The starting design was a 67-residue minibinder whose two helices and connecting loop lay against bacterial ribose 5-phosphate isomerase B. All structures and binding effects described here were computed, not measured.

Target sequence: MAIGADHAGFTLKESVKSWLLAQGHTVLDVGTSSTDSVDYPDYAALVGEAVSGGAAERGVLMCGTGIGMAIAANKIPGVRAAVCGDVASARICREHNDANVLALGARATEREQALQIIAAWLATAFAGGRHARRVEKVMGLEQRDVSRVAAG

Starting design: DRRRREFERARKIYLFFLEAYEKGNVLDKNGQPVNSKKKTKSSKKQQKKIERFLERLRRRVLRYKRQ

Co-folded model of the target and the binder:
């Protein structure tokens, strides 16, 4: 499990880290390390690269709203990041979208609710079936304009 | 300039994961460092995967350095 946060998500990240460790998960914490102001795309890149490269199976990113983290992480090839504000969204993004990165808003989500979202997200399996084809099409968008080789 | 910033970002990413790997902070599914000398078949496969990832990051740094 890779986790990261900007300064707005720092305190939540430390709570999430403690909870994950207590549940027996391994954690690669990419920072930030304090409440000092930082740029969230740097941490989204570290978590995204960890997931894309196989250093972690999944990642959790935390900022004020979660939205910027998801936008930035989705720029990393192989990443499927979803912003979740409730347990239902966490389950759906796993079942339907095979989300491998979860984004949370520290200013939008209470600590206990964030833990419930993460627990549901971790426990929910990808459904496969028709969803696998759709996820494959989503991933195909990463190869725009460069996938075609002319006969020759 | 922008080229220097891109190089420094790529370098920071590479050094972060290299340090994590060398310190045993990259763990396999059993909670063991992927570079542990106590290896299963599964952990050897995971180690090779991480080493290829590190090499890709290293090559990215070198590409930006030459720019």
């Amino acid at each position: 499990m890779a986790i990261g946060a900007d300064h707005a998500g720092f305190t939540l990240k430390e709570s999430v880290k403690s909870w994950l460790l207590a549940q027996g998960h391994t954690v690669l914490d990419v920072g930030t390390s304090s409440t000092d102001s930082v740029d969230y795309p740097d941490y989204a890149a570290l978590v995204g690269e960890a997931v894309s490269g196989g250093a972690a199976e999944r990642g959790v990113l935390m900022c004020g709203t979660g939205i910027g983290m998801a936008i930035a992480a989705n720029k990393i090839p192989g990443v499927r990041a979803a912003v979740c504000g409730d347990v239902a969204s966490a389950r759906i993004c796993r079942e339907h979208n095979d989300a491998n990165v979860l984004a949370l808003g520290a200013r939008a989500t209470e600590r206990e609710q964030a833990l419930q979202i993460i627990a549901a997200w971790l426990a929910t399996a990808f459904a496969g079936g028709r969803h696998a084809r759709r996820v494959e099409k989503v991933m195909g968008l990463e190869q725009r304009d460069v996938s075609r080789v002319a006969a020759g | 300039d922008r080229r220097r910033r891109e190089f420094e970002r790529a370098r920071k990413i590479y050094l972060f994961f290299l340090e994590a790997y060398e310190k045993g902070n990259v763990l396999d599914k059993n909670g063991q460092p992927v570079n542990s000398k106590k290896k299963t078949k599964s952990s050897k496969k995971q180690q090779k995967k991480i080493e290829r990832f590190l090499e890709r990051l290293r090559r990215r740094v070198l590409r930006y350095k030459r720019q």

The binder's first helix set I13, F16 and F17 against target L46. In its loop, V26 met target A55 and L27 met target T26. Its second helix rested F53 on target E49 and G53, while R60 formed a salt bridge with E49.

## Trial 1: F7Y, F16M, K29S

Binder F16 lay against target L28, V30 and L46; F7 and K29 had no lasting contacts. With all three mutations, predicted association was favored over the starting design, and they were kept.

The pose shifted. M16 met target Y43 and L46, S29 reached target G24, and Y7 stayed free. Binder K12 gained a salt bridge to target D42, and N25 a backbone hydrogen bond to target D29, though some packing was lost elsewhere. Flexible methionine may have helped the binder resettle, but its contribution was not isolated.

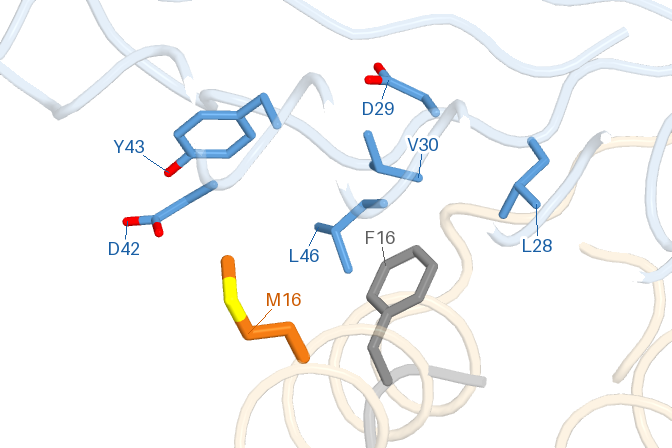
F16M near target L28, V30, Y43 and L46, with the old side chain gray, the new one orange and target residues blue. Dashes in these pictures mark polar contacts in a single prediction; the text goes by what most predictions agree on, which may be fewer bonds.

## Trial 2: R2T, I13F, A20F

Binder I13 touched target L46 and E49, A20 grazed target D29, and R2 had no stable contact. By prediction, this variant should bind far less tightly than the best design so far, and it was dropped. No reliable pose emerged; the added aromatic rings may have crowded the interface.

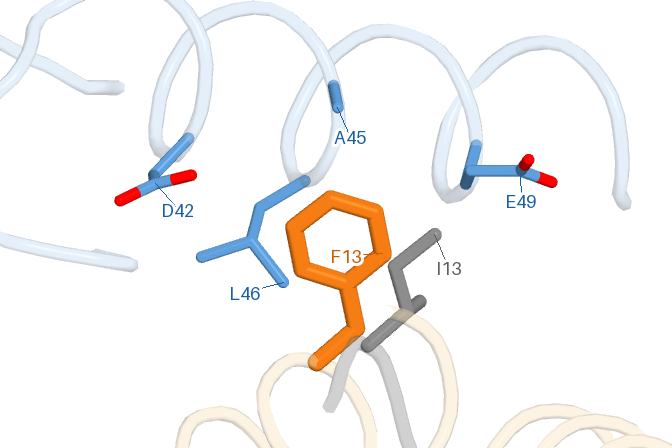
I13F near target D42, A45, L46 and E49.

## Trial 3: R2K, F53V

Binder F53 spanned target E49, A50, G53 and A55, while R2 was free. The variant was expected to bind less tightly and was set aside. V53 reached only target G53. Since K2 also touched nothing, the likelier cause was valine's failure to cover the surface beneath the ring.

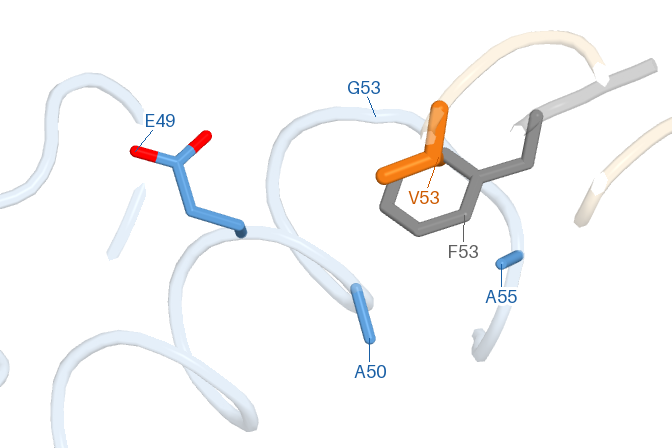
F53V near target E49, A50, G53 and A55.

## Trial 4: E6R, I50F

Binder I50 only brushed target L28 and A55, and E6 made no lasting contact. In the modelled complex, the variant bound more favorably and became the best design so far. F50 settled against target L28, while R6 stayed free. The larger ring probably filled a hydrophobic gap, although the charge reversal could also have contributed.

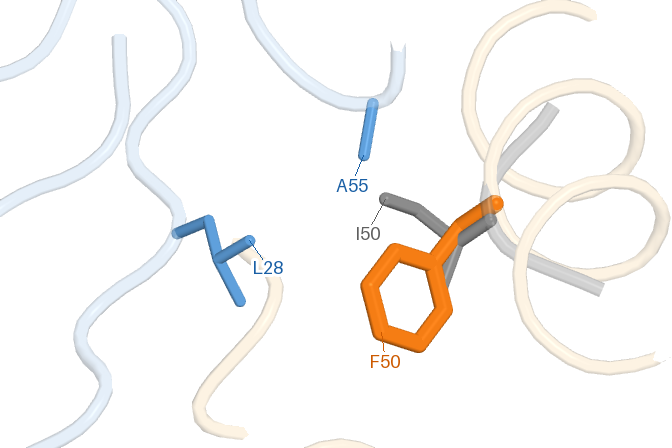
I50F near target L28 and A55.

## Trial 5: N25L, R56E

Binder N25 lay against target D29, their backbones hydrogen-bonded, and R56 bonded to the backbone of target G53. On this prediction, the mutations would make binding much weaker, so neither was kept. The pose was uncertain. Glutamate cannot replace arginine as a hydrogen-bond donor, and leucine may have suited the loop poorly.

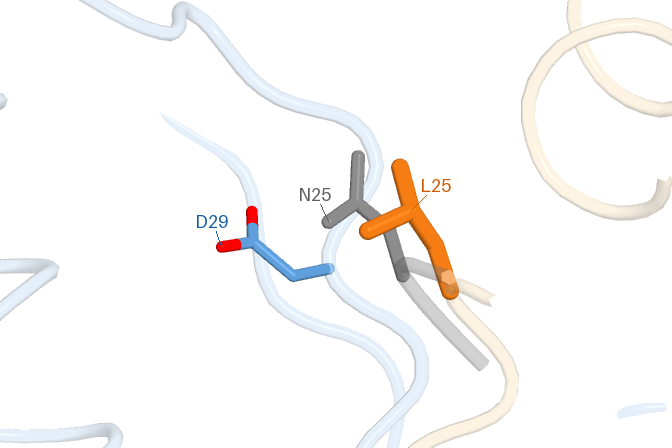
N25L near target D29, with the variant overlaid on the earlier pose.

## Trial 6: M16E, L27E, R60G

Binder M16 touched target Y43 and L46, L27 touched target L21 and V27, and R60 paired with target E49. The predicted complex was far weaker, and the variant was discarded.

E27 kept a backbone bond to target V27 and gained a salt bridge to target K17, but lost its packing. E16 lost target Y43, and G60 touched nothing. The new charge pair apparently could not repay these losses.

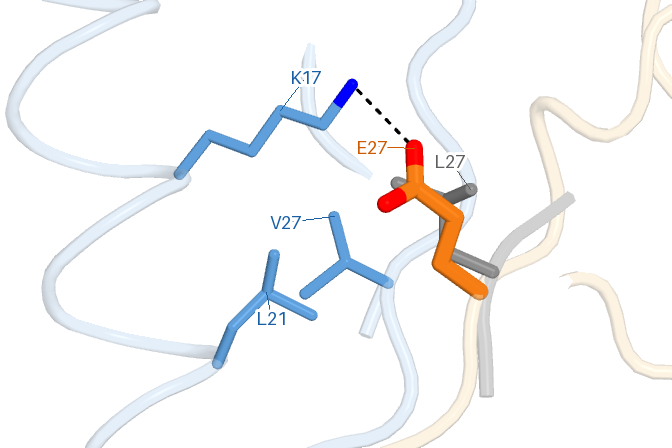
L27E near target K17, L21 and V27.

## Trial 7: I13K, F50I

Binder I13 rested on target L46 and E49, and F50 on target L28. Predicted association was strongly disfavored, and the variant was dropped. K13 added a salt bridge to target E49, but I50 again only skimmed the surface. Losing the ring and placing a charge beside hydrophobic L46 may both have been costly.

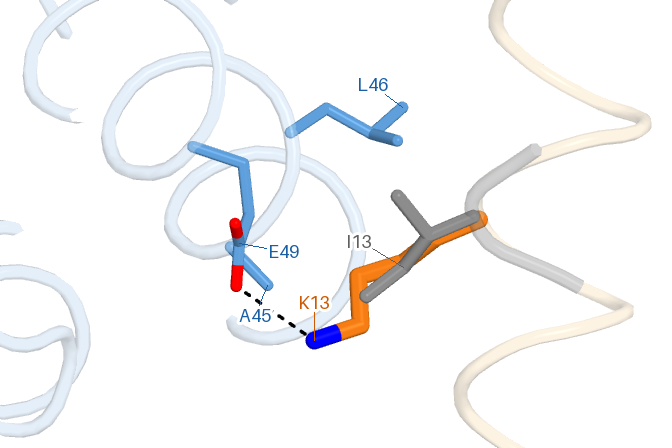
I13K near target A45, L46 and E49.

## Trial 8: K12A, R60N

Binder K12 and R60 formed salt bridges with target D42 and E49, respectively. The variant should bind far less tightly, according to the prediction, and was rejected. Neither short, neutral replacement held a contact, and nothing else changed at the interface, suggesting that at least one bridge mattered greatly.

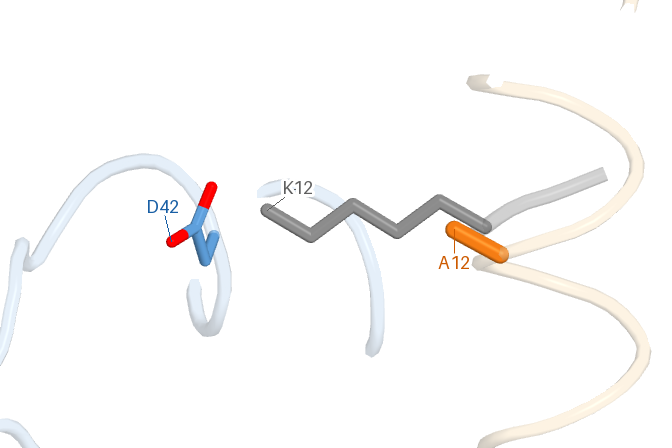
K12A near target D42.

## Trial 9: D28S, R56H

Binder D28 grazed target L21, H25 and T26, while R56 bonded to the backbone of target G53. Taken together, the mutations were expected to loosen binding and were not kept. S28 remained peripheral, but H56 lost the hydrogen bond, plausibly because histidine lacks arginine's reach.

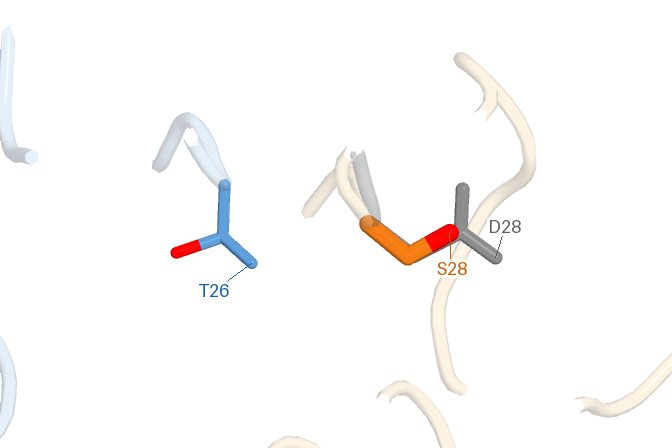
D28S near target T26.

## Trial 10: G31M, K49T

Binder G31 brushed target L21, and K49 lay on target A55. The modelled variant bound far less favorably and was discarded. M31 packed against target L21, but T49 only skimmed target G54, and binder N25 and L27 lost some packing. Replacing a flexible glycine may have strained the loop.

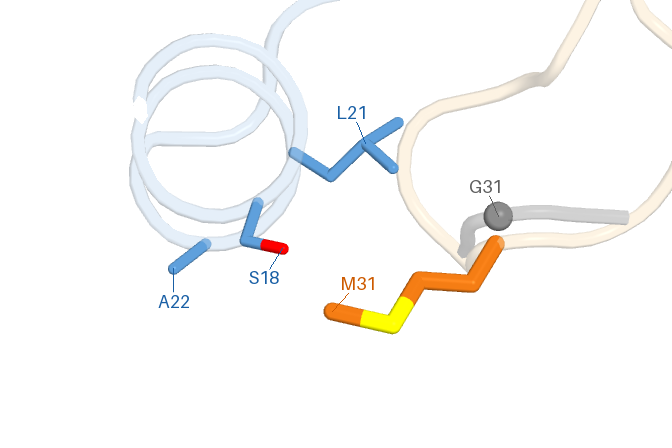
G31M near target S18, L21 and A22.

## Trial 11: L27M, Q46Y

Binder L27 touched target L21 and V27, and Q46 touched target T26. On this prediction, binding would be about the same, so the best design so far stood. M27 preserved leucine's contacts, as suits a similarly hydrophobic residue. Y46 added a hydrogen bond to the backbone of target A55, with no evident net benefit.

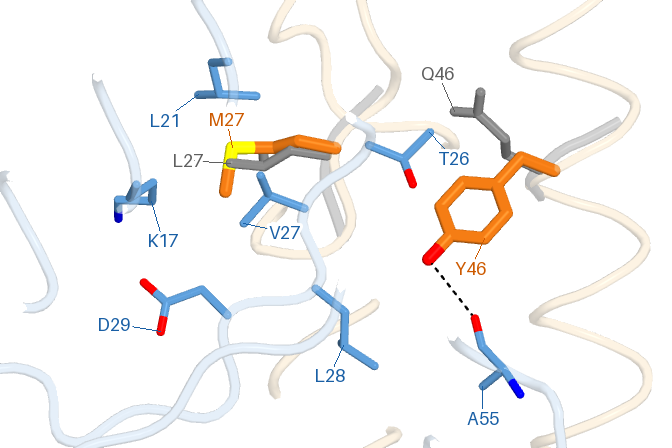
L27M and Q46Y near target L21, T26, V27 and A55.

## Trial 12: L27R, F53Y

Binder L27 lay on target L21 and V27, while F53 covered target E49, A50, G53 and A55. The computed complex was much weaker, and the variant was dropped. R27 stopped packing against target V27. Y53 hydrogen-bonded to the backbone of target E49 but no longer packed on E49 or A50. Both sites seemed to prefer nonpolar coverage.

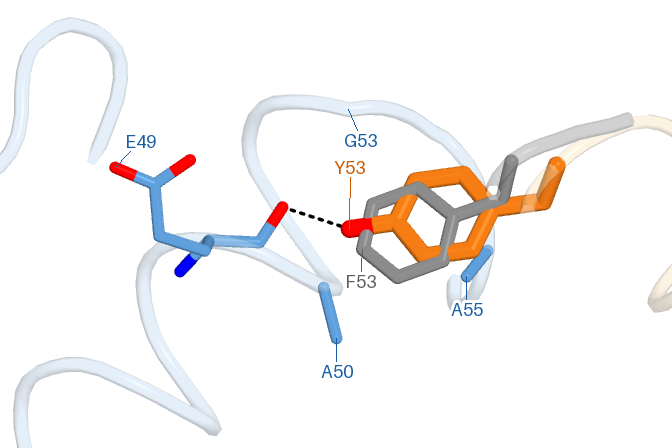
F53Y near target E49, A50, G53 and A55.

## Trial 13: F17L, D28E

Binder F17 touched target L28, L46, E49 and A50, while D28 grazed the target. Predicted association was favored over the best design so far, and both mutations were carried forward.

L17 touched only target L46, and E28 remained peripheral. However, binder I13 gained target A45 and F50 gained target A55, while L27 lost packing on target V27. The smaller leucine may have let its neighbors seat better, though the contacts do not settle the cause.

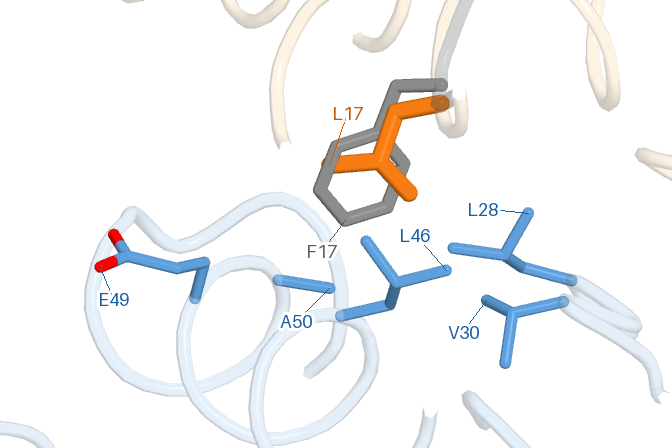
F17L near target L28, V30, L46, E49 and A50.

## Trial 14: F53V, R60N

Binder F53 and R60 both engaged target E49, with the ring extending to target A55. The variant should bind far less tightly, by prediction, and was rejected. V53 retained only target G53 and A55, N60 lost the salt bridge, and binder I13 slipped off target L46 and E49. Shortening both residues probably unsettled the first helix too.

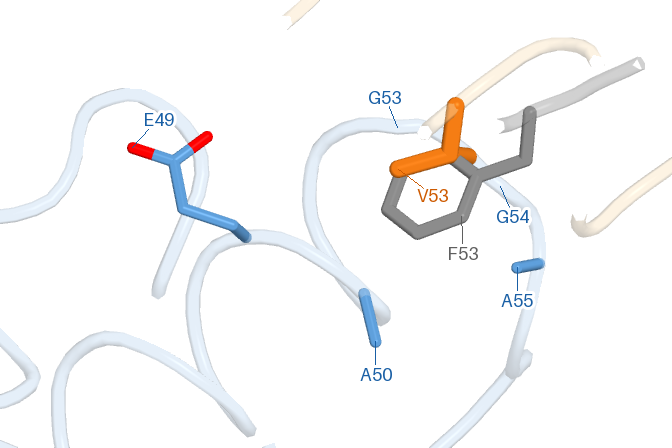
F53V near target E49, A50, G53 and A55.

## Trial 15: L27R, F53M, R60K

Binder L27 touched target L21, and F53 and R60 met target E49. Together, the mutations were expected to weaken binding greatly and were dropped. K60 preserved the salt bridge, but R27 lost target L21 and M53 lost E49. Keeping the charge pair apparently could not make up for thinner packing.

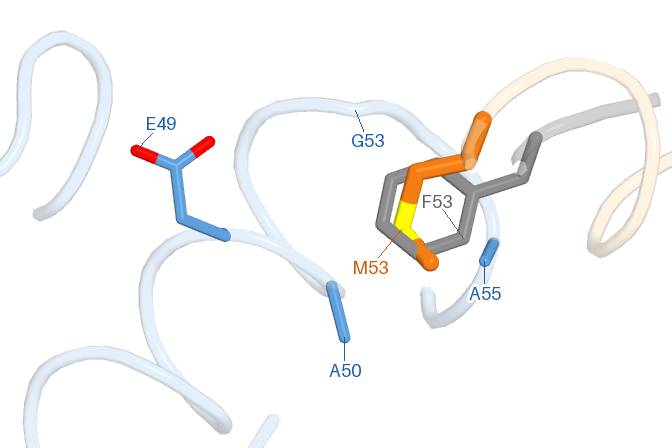
F53M near target E49, A50, G53 and A55.

## Trial 16: I13Q, S29P, F50H

Binder I13 touched target A45, L46 and E49, S29 met target G24, and F50 covered target L28 and A55. In the model, the variant bound far less favorably and was discarded. It had no dependable pose. The polar replacements may have disrupted hydrophobic packing, or proline may have distorted the loop.

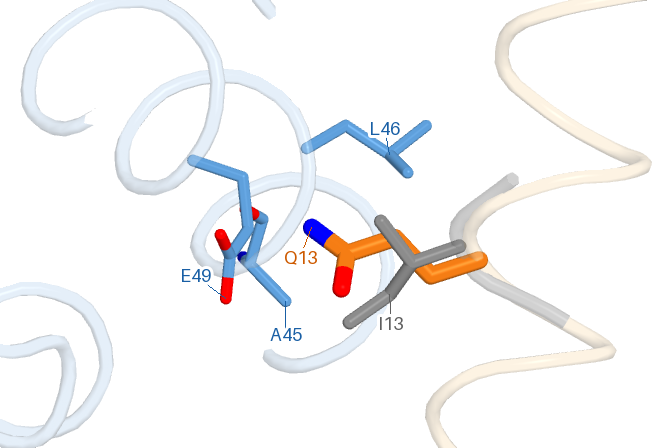
I13Q near target A45, L46 and E49, with the variant overlaid on the earlier pose.

## Trial 17: I13T, L17Q

Binder I13 and L17 both rested on target L46. On this prediction, the mutations would make binding much weaker, and neither was kept. T13 lost target A45, while Q17 added a hydrogen bond to the backbone of L46. Both still touched that leucine, but polar groups probably made poor partners for it.

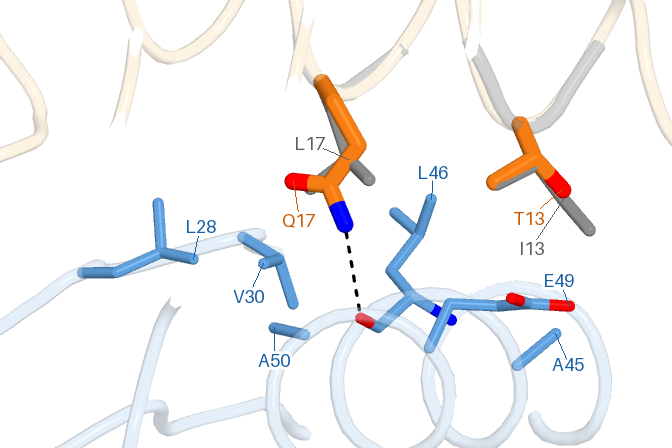
I13T and L17Q near target A45, L46 and E49.

## Trial 18: M16I, E28L, F50G

Binder M16 touched target Y43 and L46, F50 covered target L28 and A55, and E28 grazed the surface. The predicted complex was far weaker, and the variant was dropped. I16 lost target Y43, G50 made no contact, and L28 on the binder stayed peripheral. Binder K12 also lost its salt bridge. Removing the ring probably left a gap, though that effect was not isolated.

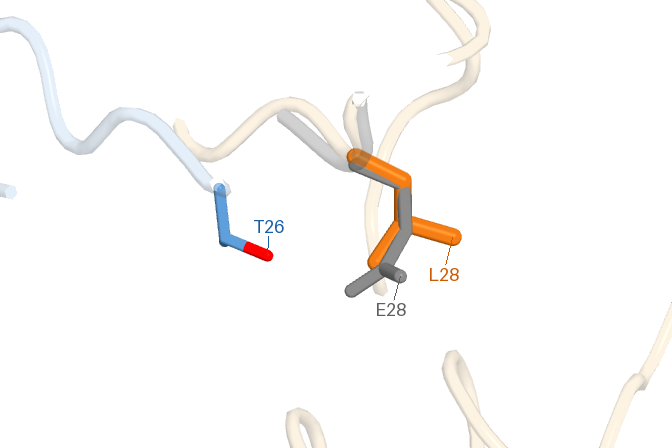
E28L near target T26.

## The final design and what the target favors

The best design came from trial 13 and carried E6R, F7Y, F16M, F17L, D28E, K29S and I50F. It was predicted to bind far better than the start, with a confidently modelled interface.

Final design: DRRRRRYERARKIYLMLLEAYEKGNVLESNGQPVNSKKKTKSSKKQQKKFERFLERLRRRVLRYKRQ

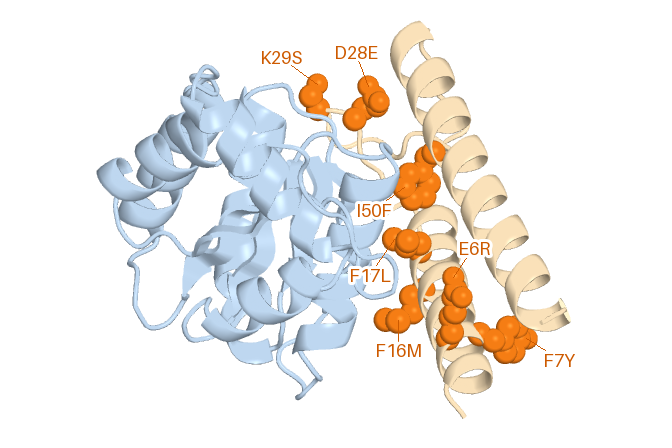
The final complex, with the target pale blue, the binder pale orange and side chains differing from the start as orange spheres.

Because mutations came in groups, preferences at single positions remained inferences. The predictions favored nonpolar binder residues around target L46: isoleucine at 13, methionine at 16 and leucine at 17. They also favored phenylalanine at 50, over target L28 and A55, and at 53, over target E49, A50, G53 and A55.

Long, positive side chains suited the edges, with binder K12 pairing with target D42, R60 with target E49, and R56 with the backbone of target G53. The favored loop bonded through its backbone at 25 and 27 to target D29 and V27, with leucine or methionine at 27 against target L21.

The predictions argued against shrinking the rings at binder positions 50 and 53, removing the flanking positive charges, or putting polar groups at 13, 16, 17 or 27, even when they offered a new hydrogen bond or salt bridge.